Side chains for a minibinder against ThiS

A glutamate on a strand of the bacterial thiamine biosynthesis protein ThiS places a negative charge right beside a patch of alanine, isoleucine and valine. This mixed surface is the target of an 82-residue helical minibinder. Every structure here comes from a model, and every effect on binding is predicted from those structures rather than measured.

The target sequence is: MHVIVNGTCHEFDTNTNLQQLLEWLKIAKGRIAIELNGEIVPKSQFYQQQLNSGDKIEIVQAIGGG

The starting binder is: SAADRAEARRLRLQVLFLLQPMMDADGPEYPEHAARVRRLFRAFRAAGTIEEKRRLHRESERASRAHSRSAERWYREQRRRQ

Structure prediction before any mutation:
Amino acid sequence: MHVIVNGTCHEFDTNTNLQQLLEWLKIAKGRIAIELNGEIVPKSQFYQQQLNSGDKIEIVQAIGGG
Amino acid sequence: SAADRAEARRLRLQVLFLLQPMMDADGPEYPEHAARVRRLFRAFRAAGTIEEKRRLHRESERASRAHSRSAERWYREQRRRQ
Repeated sequence: MHVIVNGTCHEFDTNTNLQQLLEWLKIAKGRIAIELNGEIVPKSQFYQQQLNSGDKIEIVQAIGGG
Repeated sequence: SAADRAEARRLRLQVLFLLQPMMDADGPEYPEHAARVRRLFRAFRAAGTIEEKRRLHRESERASRAHSRSAERWYREQRRRQ
């Protein structure tokens, strides 16, 4: 499946969840804010949020977030 | 305009970052904060003018500051009781 992350298309296996996407991109740590298809996704839902082809994701990560 | 679209995107990302901690906050105000966050972000997406988006960004900044002060007071009080 393909998803658009911060305006760039990426390819992932089917049944990928949001947490797995973040780990693949190496941004699973620190303060992160996520918008999926126009909706804020709380961190408590990252493992439960399945991705679908055509999903649009915006990721904001704090610089120096620690 | 192209400038307005660029500003709208910057404001959206700032609003997203400001409001995210309220979605995951602990404490007695969590359900109300999550509902407020969803309302604000949805209103921001639905706003048809850059002026309204700027207003909602200011509202999001105020909500974020109020949340931070409230959360700090709440956690400080819990430590005192323990």

Each variant is made from the best design so far and compared with it, and all changes are to the binder.

What happens to binding of the target when the binder carries L13R+F17L? Binding probably improves. Both positions lie on the first helix. R13 still rests against the target's V60, as the leucine does, and adds a salt bridge to its E58. L17 keeps the phenylalanine's contacts with target R31, V60 and A62, including a backbone hydrogen bond to R31, and also meets A33 and Q61. Better charge pairing or a closer fit could explain the gain, but neither change is tested alone. Both are carried forward.

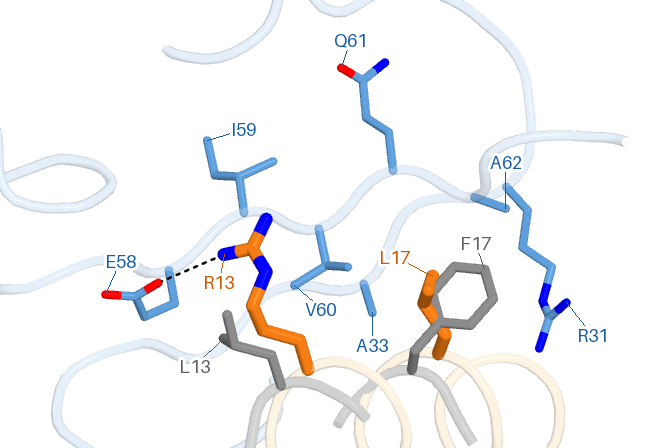
L13R+F17L is shown near target R31, A33, E58, V60 and A62, with old side chains in gray, new ones in orange and target residues in blue. Dashes in these pictures mark polar contacts in a single prediction; the text counts only contacts that most of the models share.

True or false: compared with the best design so far, R12H+L16H changes binding very little? False; predicted binding deteriorates. On the first helix, R12 forms salt bridges with target E35 and E58, whereas H12 offers only a hydrogen bond to E35. H16 touches more of the target than the leucine does, adding A33 and I34 and a hydrogen bond to the I34 backbone, but it puts a polar ring on a largely nonpolar patch. The binder's R13 also loses its salt bridge, and its D24 loses contacts with target P42 and S44. Either histidine could be responsible, and neither is kept.

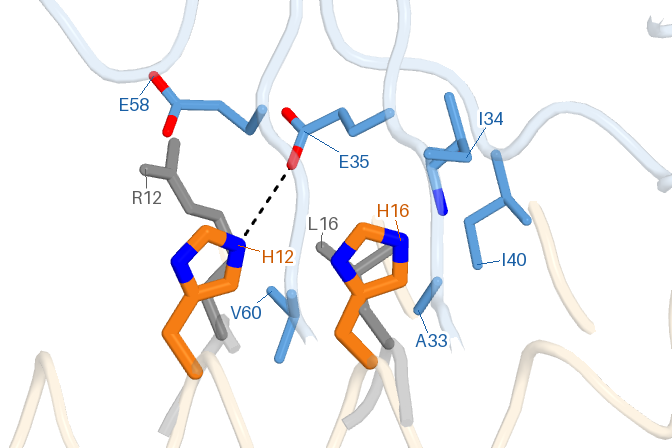
R12H+L16H is shown with target A33, I34, E35, I40 and E58.

Put plainly, does R12Y+Q20A help or harm binding? It helps, in the prediction. Y12 trades the arginine's salt bridges for a hydrogen bond to target E35 and lies against both E35 and E58. Farther along the first helix, A20 gives up the glutamine's hydrogen bond to the target's V41 backbone but still touches its A33. The binder's L16 gains contacts with target A33, I34 and V60, although R13 on the binder loses its salt bridge. Closer nonpolar packing may outweigh the lost polar contacts. The credit belongs to the pair, and both changes stay.

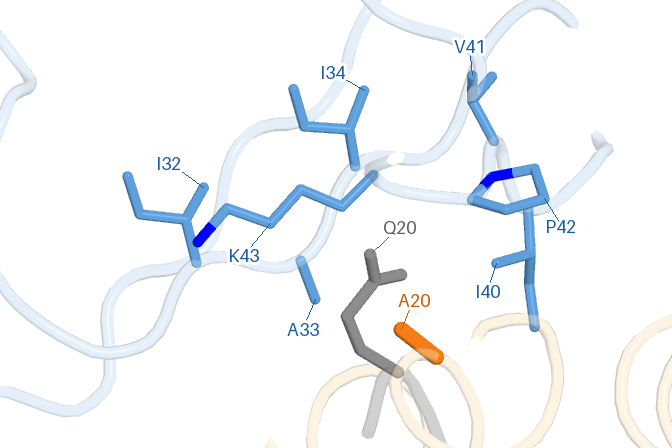
Q20A is shown with target A33, I40, V41 and P42.

How does binding respond when the binder carries V37A? It is predicted to improve. This position on the second helix only grazes the target's I40, with either valine or alanine. Elsewhere, the binder's L17 picks up contact with target A33. A smaller side chain may let the helices settle differently, though the local contacts do not explain the gain. A37 is carried forward.

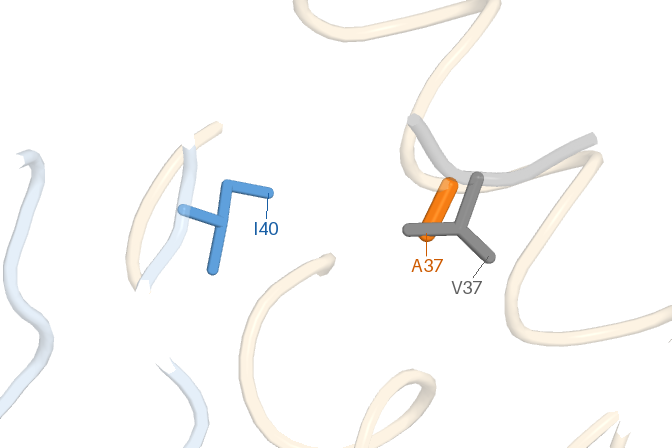
V37A is shown beside target I40.

True or false: Y30G makes little difference to binding? False; computed binding improves. Neither tyrosine nor glycine at this second-helix position has a lasting contact with the target, so any effect is presumably indirect. The binder's R9 gains a salt bridge to target E58, and its L17 gains a backbone hydrogen bond to target R31 while losing touch with A33. Why removing the ring should do this is unclear. G30 joins the best design so far.

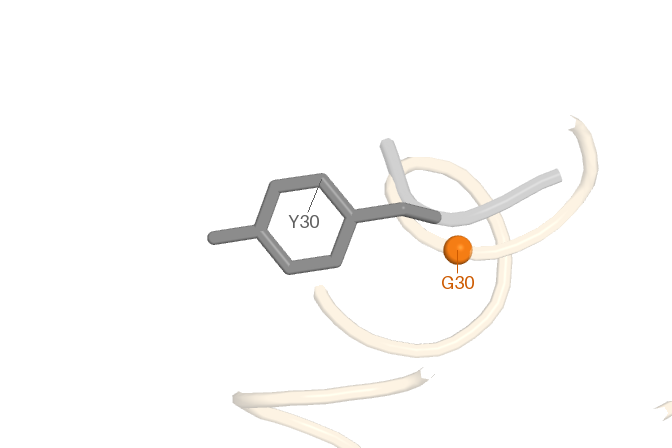
Y30G is shown with no target residue near enough to draw.

Does R45K help or harm the binder? Neither, really, as far as predicted binding goes. From the second helix, R45 forms a salt bridge with target E35 and leans on G38. Lysine preserves the bridge and lies against E35 instead of G38. One positive side chain appears able to stand in for the other, and the design keeps R45.

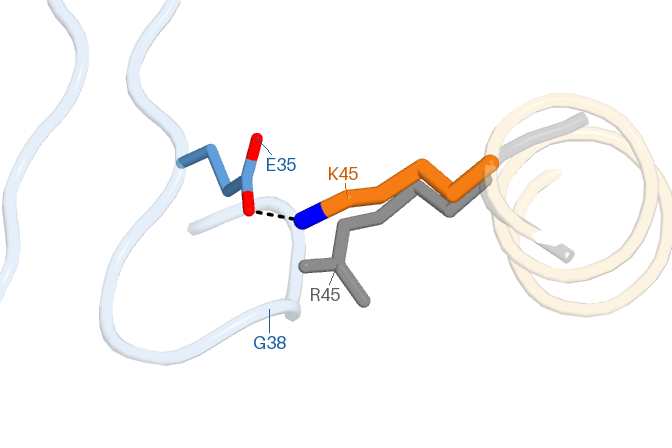
R45K is shown with target E35 and G38.

What happens to binding with R13K? It probably stays level. On the first helix, lysine covers the target's V60 as arginine does, but lacks its hydrogen bond to the backbone of target Q61. Both side chains have a long hydrocarbon stem suited to lying on a valine, and the hydrogen bond seems to add little. R13 remains.

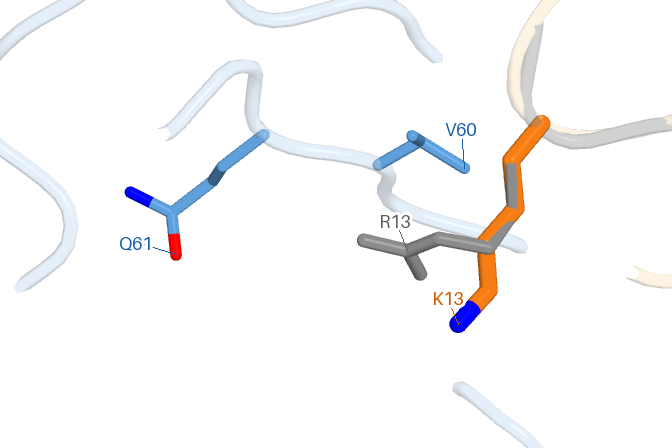
R13K is shown with target V60 and Q61.

Is it true that L19V leaves binding much as it is? True, by the prediction. Leucine at this first-helix position only brushes the target's I40, and the shorter valine does the same. There is apparently little contact to lose, and L19 is retained.

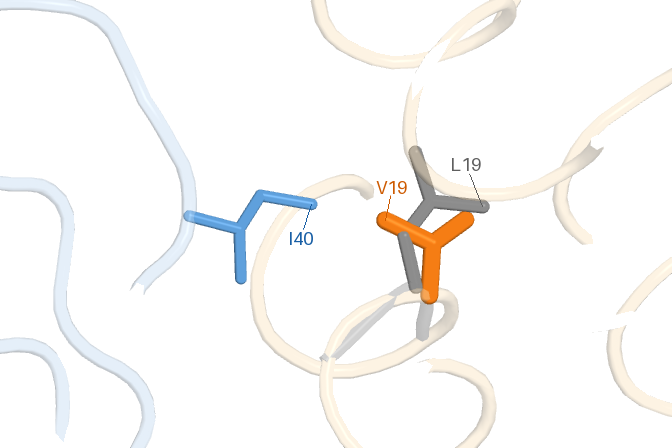
L19V is shown beside target I40.

Is E32G a help or a harm to binding? It is predicted to harm. The position is on the second helix, and neither residue holds a contact with the target. However, the salt bridge between binder R9 and target E58 disappears, while binder L17 gains contact with target A33. Glycine can loosen a helix, which might matter here, but the favorable result at binder position 30 shows that this is no general rule. E32 stays.

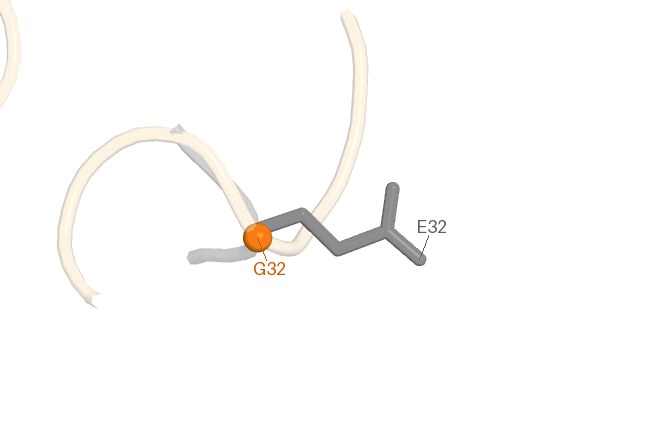
E32G is shown with no target residue within drawing range.

What becomes of binding when the binder carries R42Y? It is expected to hold level. The arginine on the second helix makes a salt bridge with the target's E39. Tyrosine engages the same glutamate through a hydrogen bond and side-chain packing, which may roughly repay the lost charge pair. The change is not adopted.

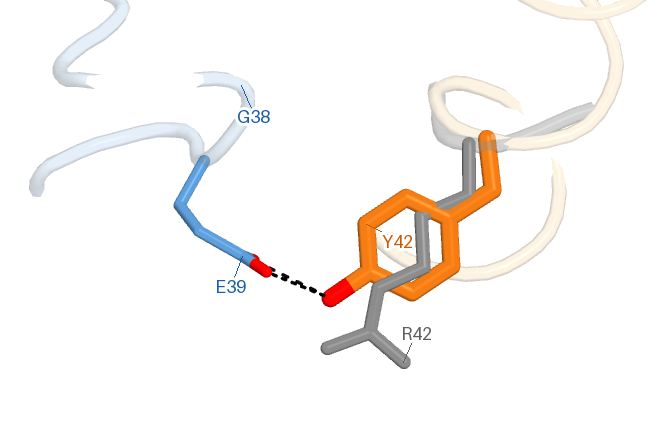
R42Y is shown with target G38 and E39.

True or false: L16V+L17A has little effect on binding? False; predicted binding deteriorates sharply. In the middle of the first helix, L16 covers target A33, I34, I40 and V60, and valine reaches only A33 and V60. L17 lies against target V60, Q61 and A62 and makes a backbone hydrogen bond to R31, whereas alanine merely skims A33 and V60. The binder's R13 and M23 also lose their contacts with target Q61 and I40, respectively. Shortening both leucines probably leaves the nonpolar center underfilled, although their separate shares are unknown. Both leucines are kept.

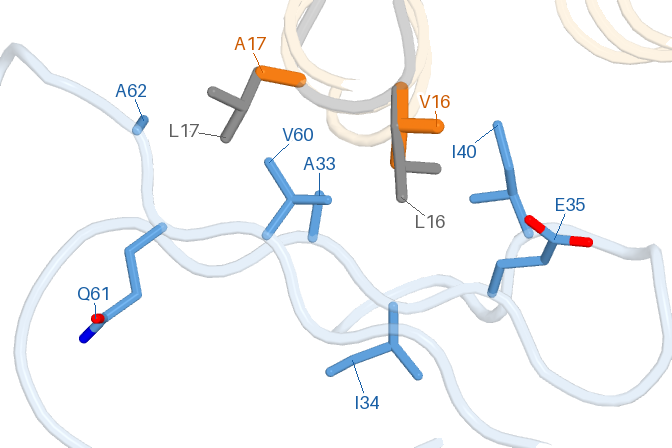
L16V+L17A is shown with target A33, I34, I40, V60, Q61 and A62.

In plain terms, does Y12R+M23A help or harm? It harms modelled binding. Both changes fall on the first helix. R12 makes a salt bridge to target E35 in place of the tyrosine's hydrogen bond, but the packing against E58 is gone. A23 still touches target P42 but cannot span to I40 as methionine does. The binder's L16 also leaves target I40 while gaining E35, and its R9 and R13 lose their polar links to the target. Uncovering I40 is one plausible cost and losing the ring is another, and this variant cannot separate them. Y12 and M23 remain.

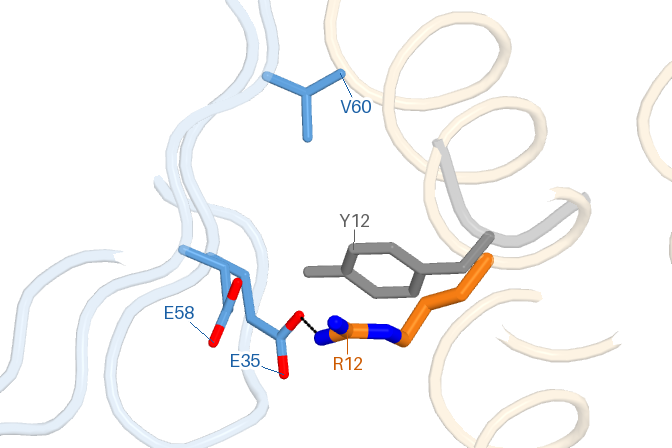
Y12R is shown with target E35, E58 and V60.

What does F41Y do to binding? Binding probably deteriorates. Either ring, projecting from the second helix, rests on target E35 and I40, and tyrosine adds a hydrogen bond to E35. The binder's R38 gains a salt bridge to target E39, while its R13 loses the hydrogen bond to target Q61. These contacts do not readily explain the decline. Perhaps the hydroxyl costs more to pull out of water than its new bond returns. F41 is retained.

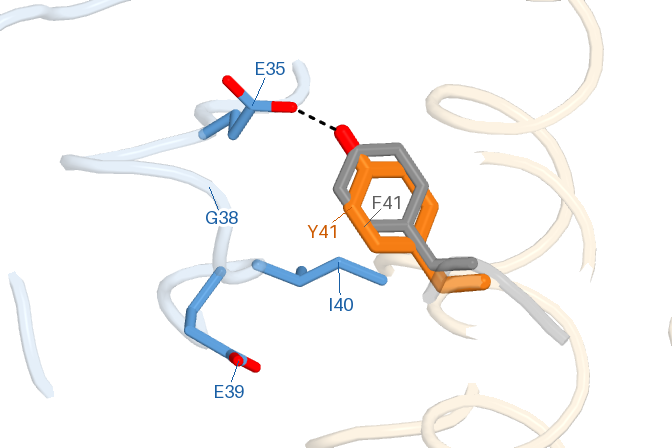
F41Y is shown with target E35, G38, E39 and I40.

True or false: binding changes very little with L17M? True, as computed. Methionine at this first-helix position keeps the contacts with target V60 and A62. It gives up Q61 and the backbone hydrogen bond to R31, but settles against R31 and A33 on the target. A flexible nonpolar side chain of similar size seems to fill the space about as well. L17 stays.

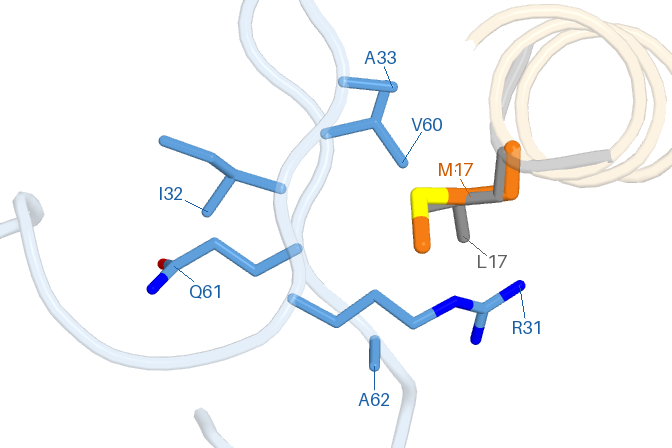
L17M is shown with target R31, A33, V60, Q61 and A62.

Does A20I work for or against binding? Against, in the prediction. Alanine on the first helix touches just the target's A33, and isoleucine extends to I40 and P42 as well. Binder L17 and R45 gain some packing too, but binder L16 loses target I34, and binder D24 loses its hydrogen bond to the target's K43 backbone. The bulky, branched side chain may be wedging its neighbors out of place, so that touching more of the target brings no benefit. A20 is kept.

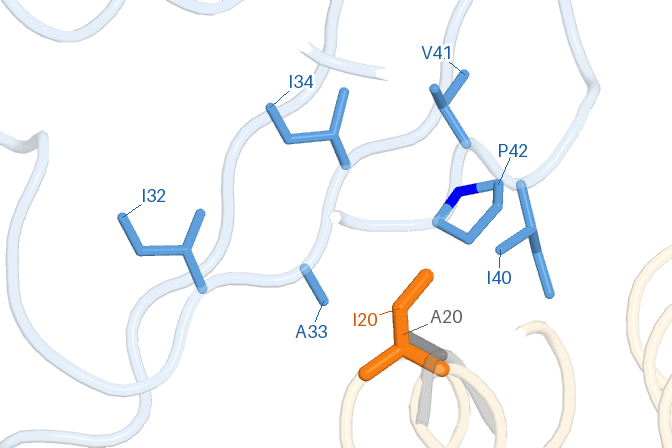
A20I is shown with target A33, I34, I40 and P42.

What happens to binding when the binder carries R45K+S64A? It probably stays level. K45 again preserves the salt bridge to target E35 and packs against it instead of G38. Position 64, on the binder's third helix, has no persistent contact with the target as serine or alanine. Since R45K alone is also level, S64A appears to matter little. Neither change is carried forward.

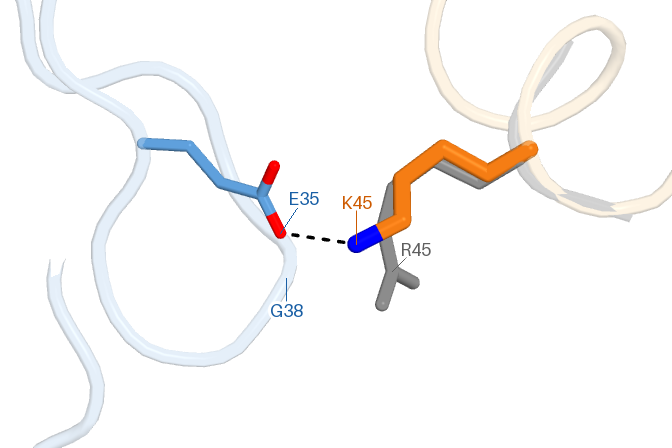
R45K is shown next to target E35 and G38.

Is it true that R45I hardly alters binding? True, according to the model. Isoleucine on the second helix scarcely reaches target E35, giving up the arginine's salt bridge and its contact with G38. The binder's R13 also loses its hydrogen bond to target Q61. Together with the lysine variants, this suggests that a positive charge at binder position 45 is dispensable. The design keeps R45.

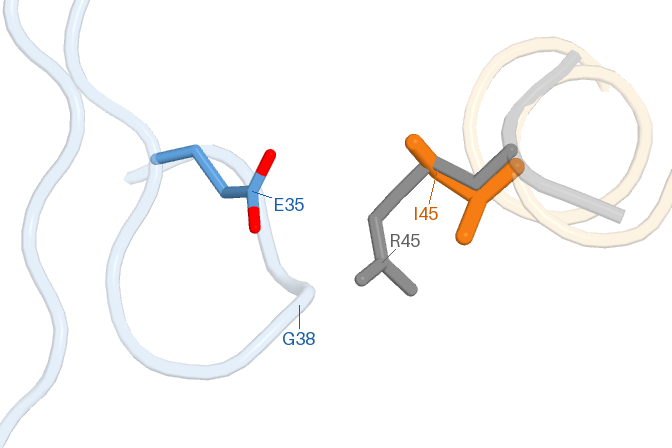
R45I is shown with target E35 and G38.

Plainly, does M23V help or harm binding? Neither, really, in the prediction. Valine on the first helix touches both I40 and P42 on the target, as methionine does and the earlier alanine does not. The binder's R38 gains a salt bridge to target E39 and a hydrogen bond to the I40 backbone, while binder D24 loses its packing against target S44. A smaller nonpolar residue seems adequate if it covers the same patch, though the new polar contacts may also compensate. M23 remains.

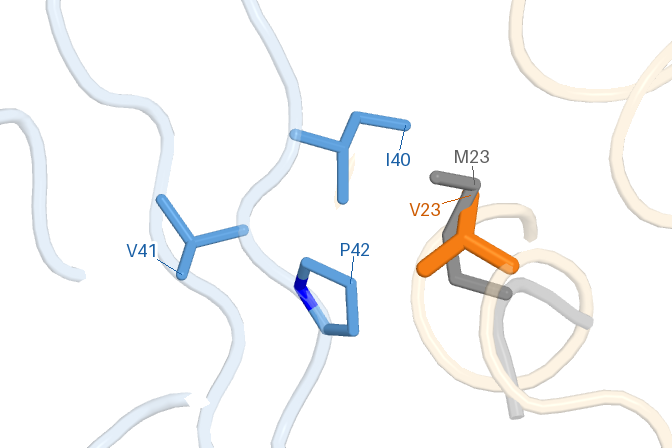
M23V is shown with target I40, V41 and P42.

The best design overall carries R12Y+L13R+F17L+Q20A+Y30G+V37A. Its predicted binding is far better than that of the starting binder, and its interface is modelled with confidence.

Its sequence is: SAADRAEARRLYRQVLLLLAPMMDADGPEGPEHAARARRLFRAFRAAGTIEEKRRLHRESERASRAHSRSAERWYREQRRRQ

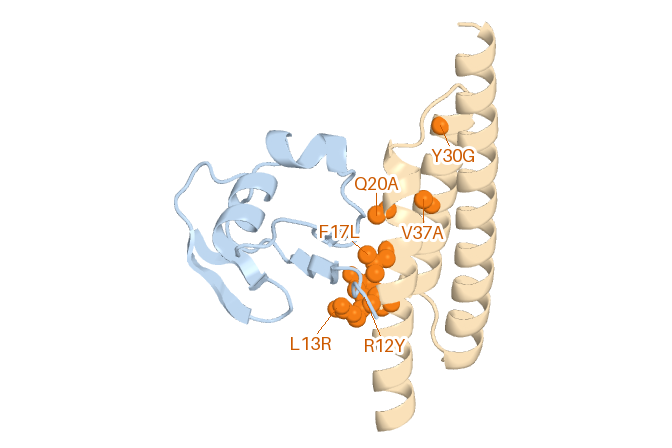
The whole final complex is shown with the target in pale blue, the binder in pale orange and the side chains that differ from the start as orange spheres.

Against ThiS, the predictions favor a first helix that fills the nonpolar surface formed by target A33, I34, I40 and V60. On the binder, that means leucine at 16, leucine or methionine at 17, a small alanine at 20, and methionine or valine at 23 to cover target I40 and P42. From the second helix they favor phenylalanine at 41 and, for less clear reasons, alanine at 37, glycine at 30 and glutamate at 32.

Around this center, the favored binder places Y12 against target E35 and E58, pairs R9 with target E58, lays arginine or lysine at 13 over target V60, and uses D24 to hydrogen bond with target K43 and S44. Binder R9 and D24 are never varied, and Y12 is tested only alongside other changes, so their importance is inferred. The salt bridges from binder positions 42 and 45 can each be given up at little predicted cost. The predictions disfavor shortening both central leucines, placing histidines at 12 and 16 together, combining arginine at 12 with alanine at 23, or introducing isoleucine at 20, glycine at 32 or tyrosine at 41.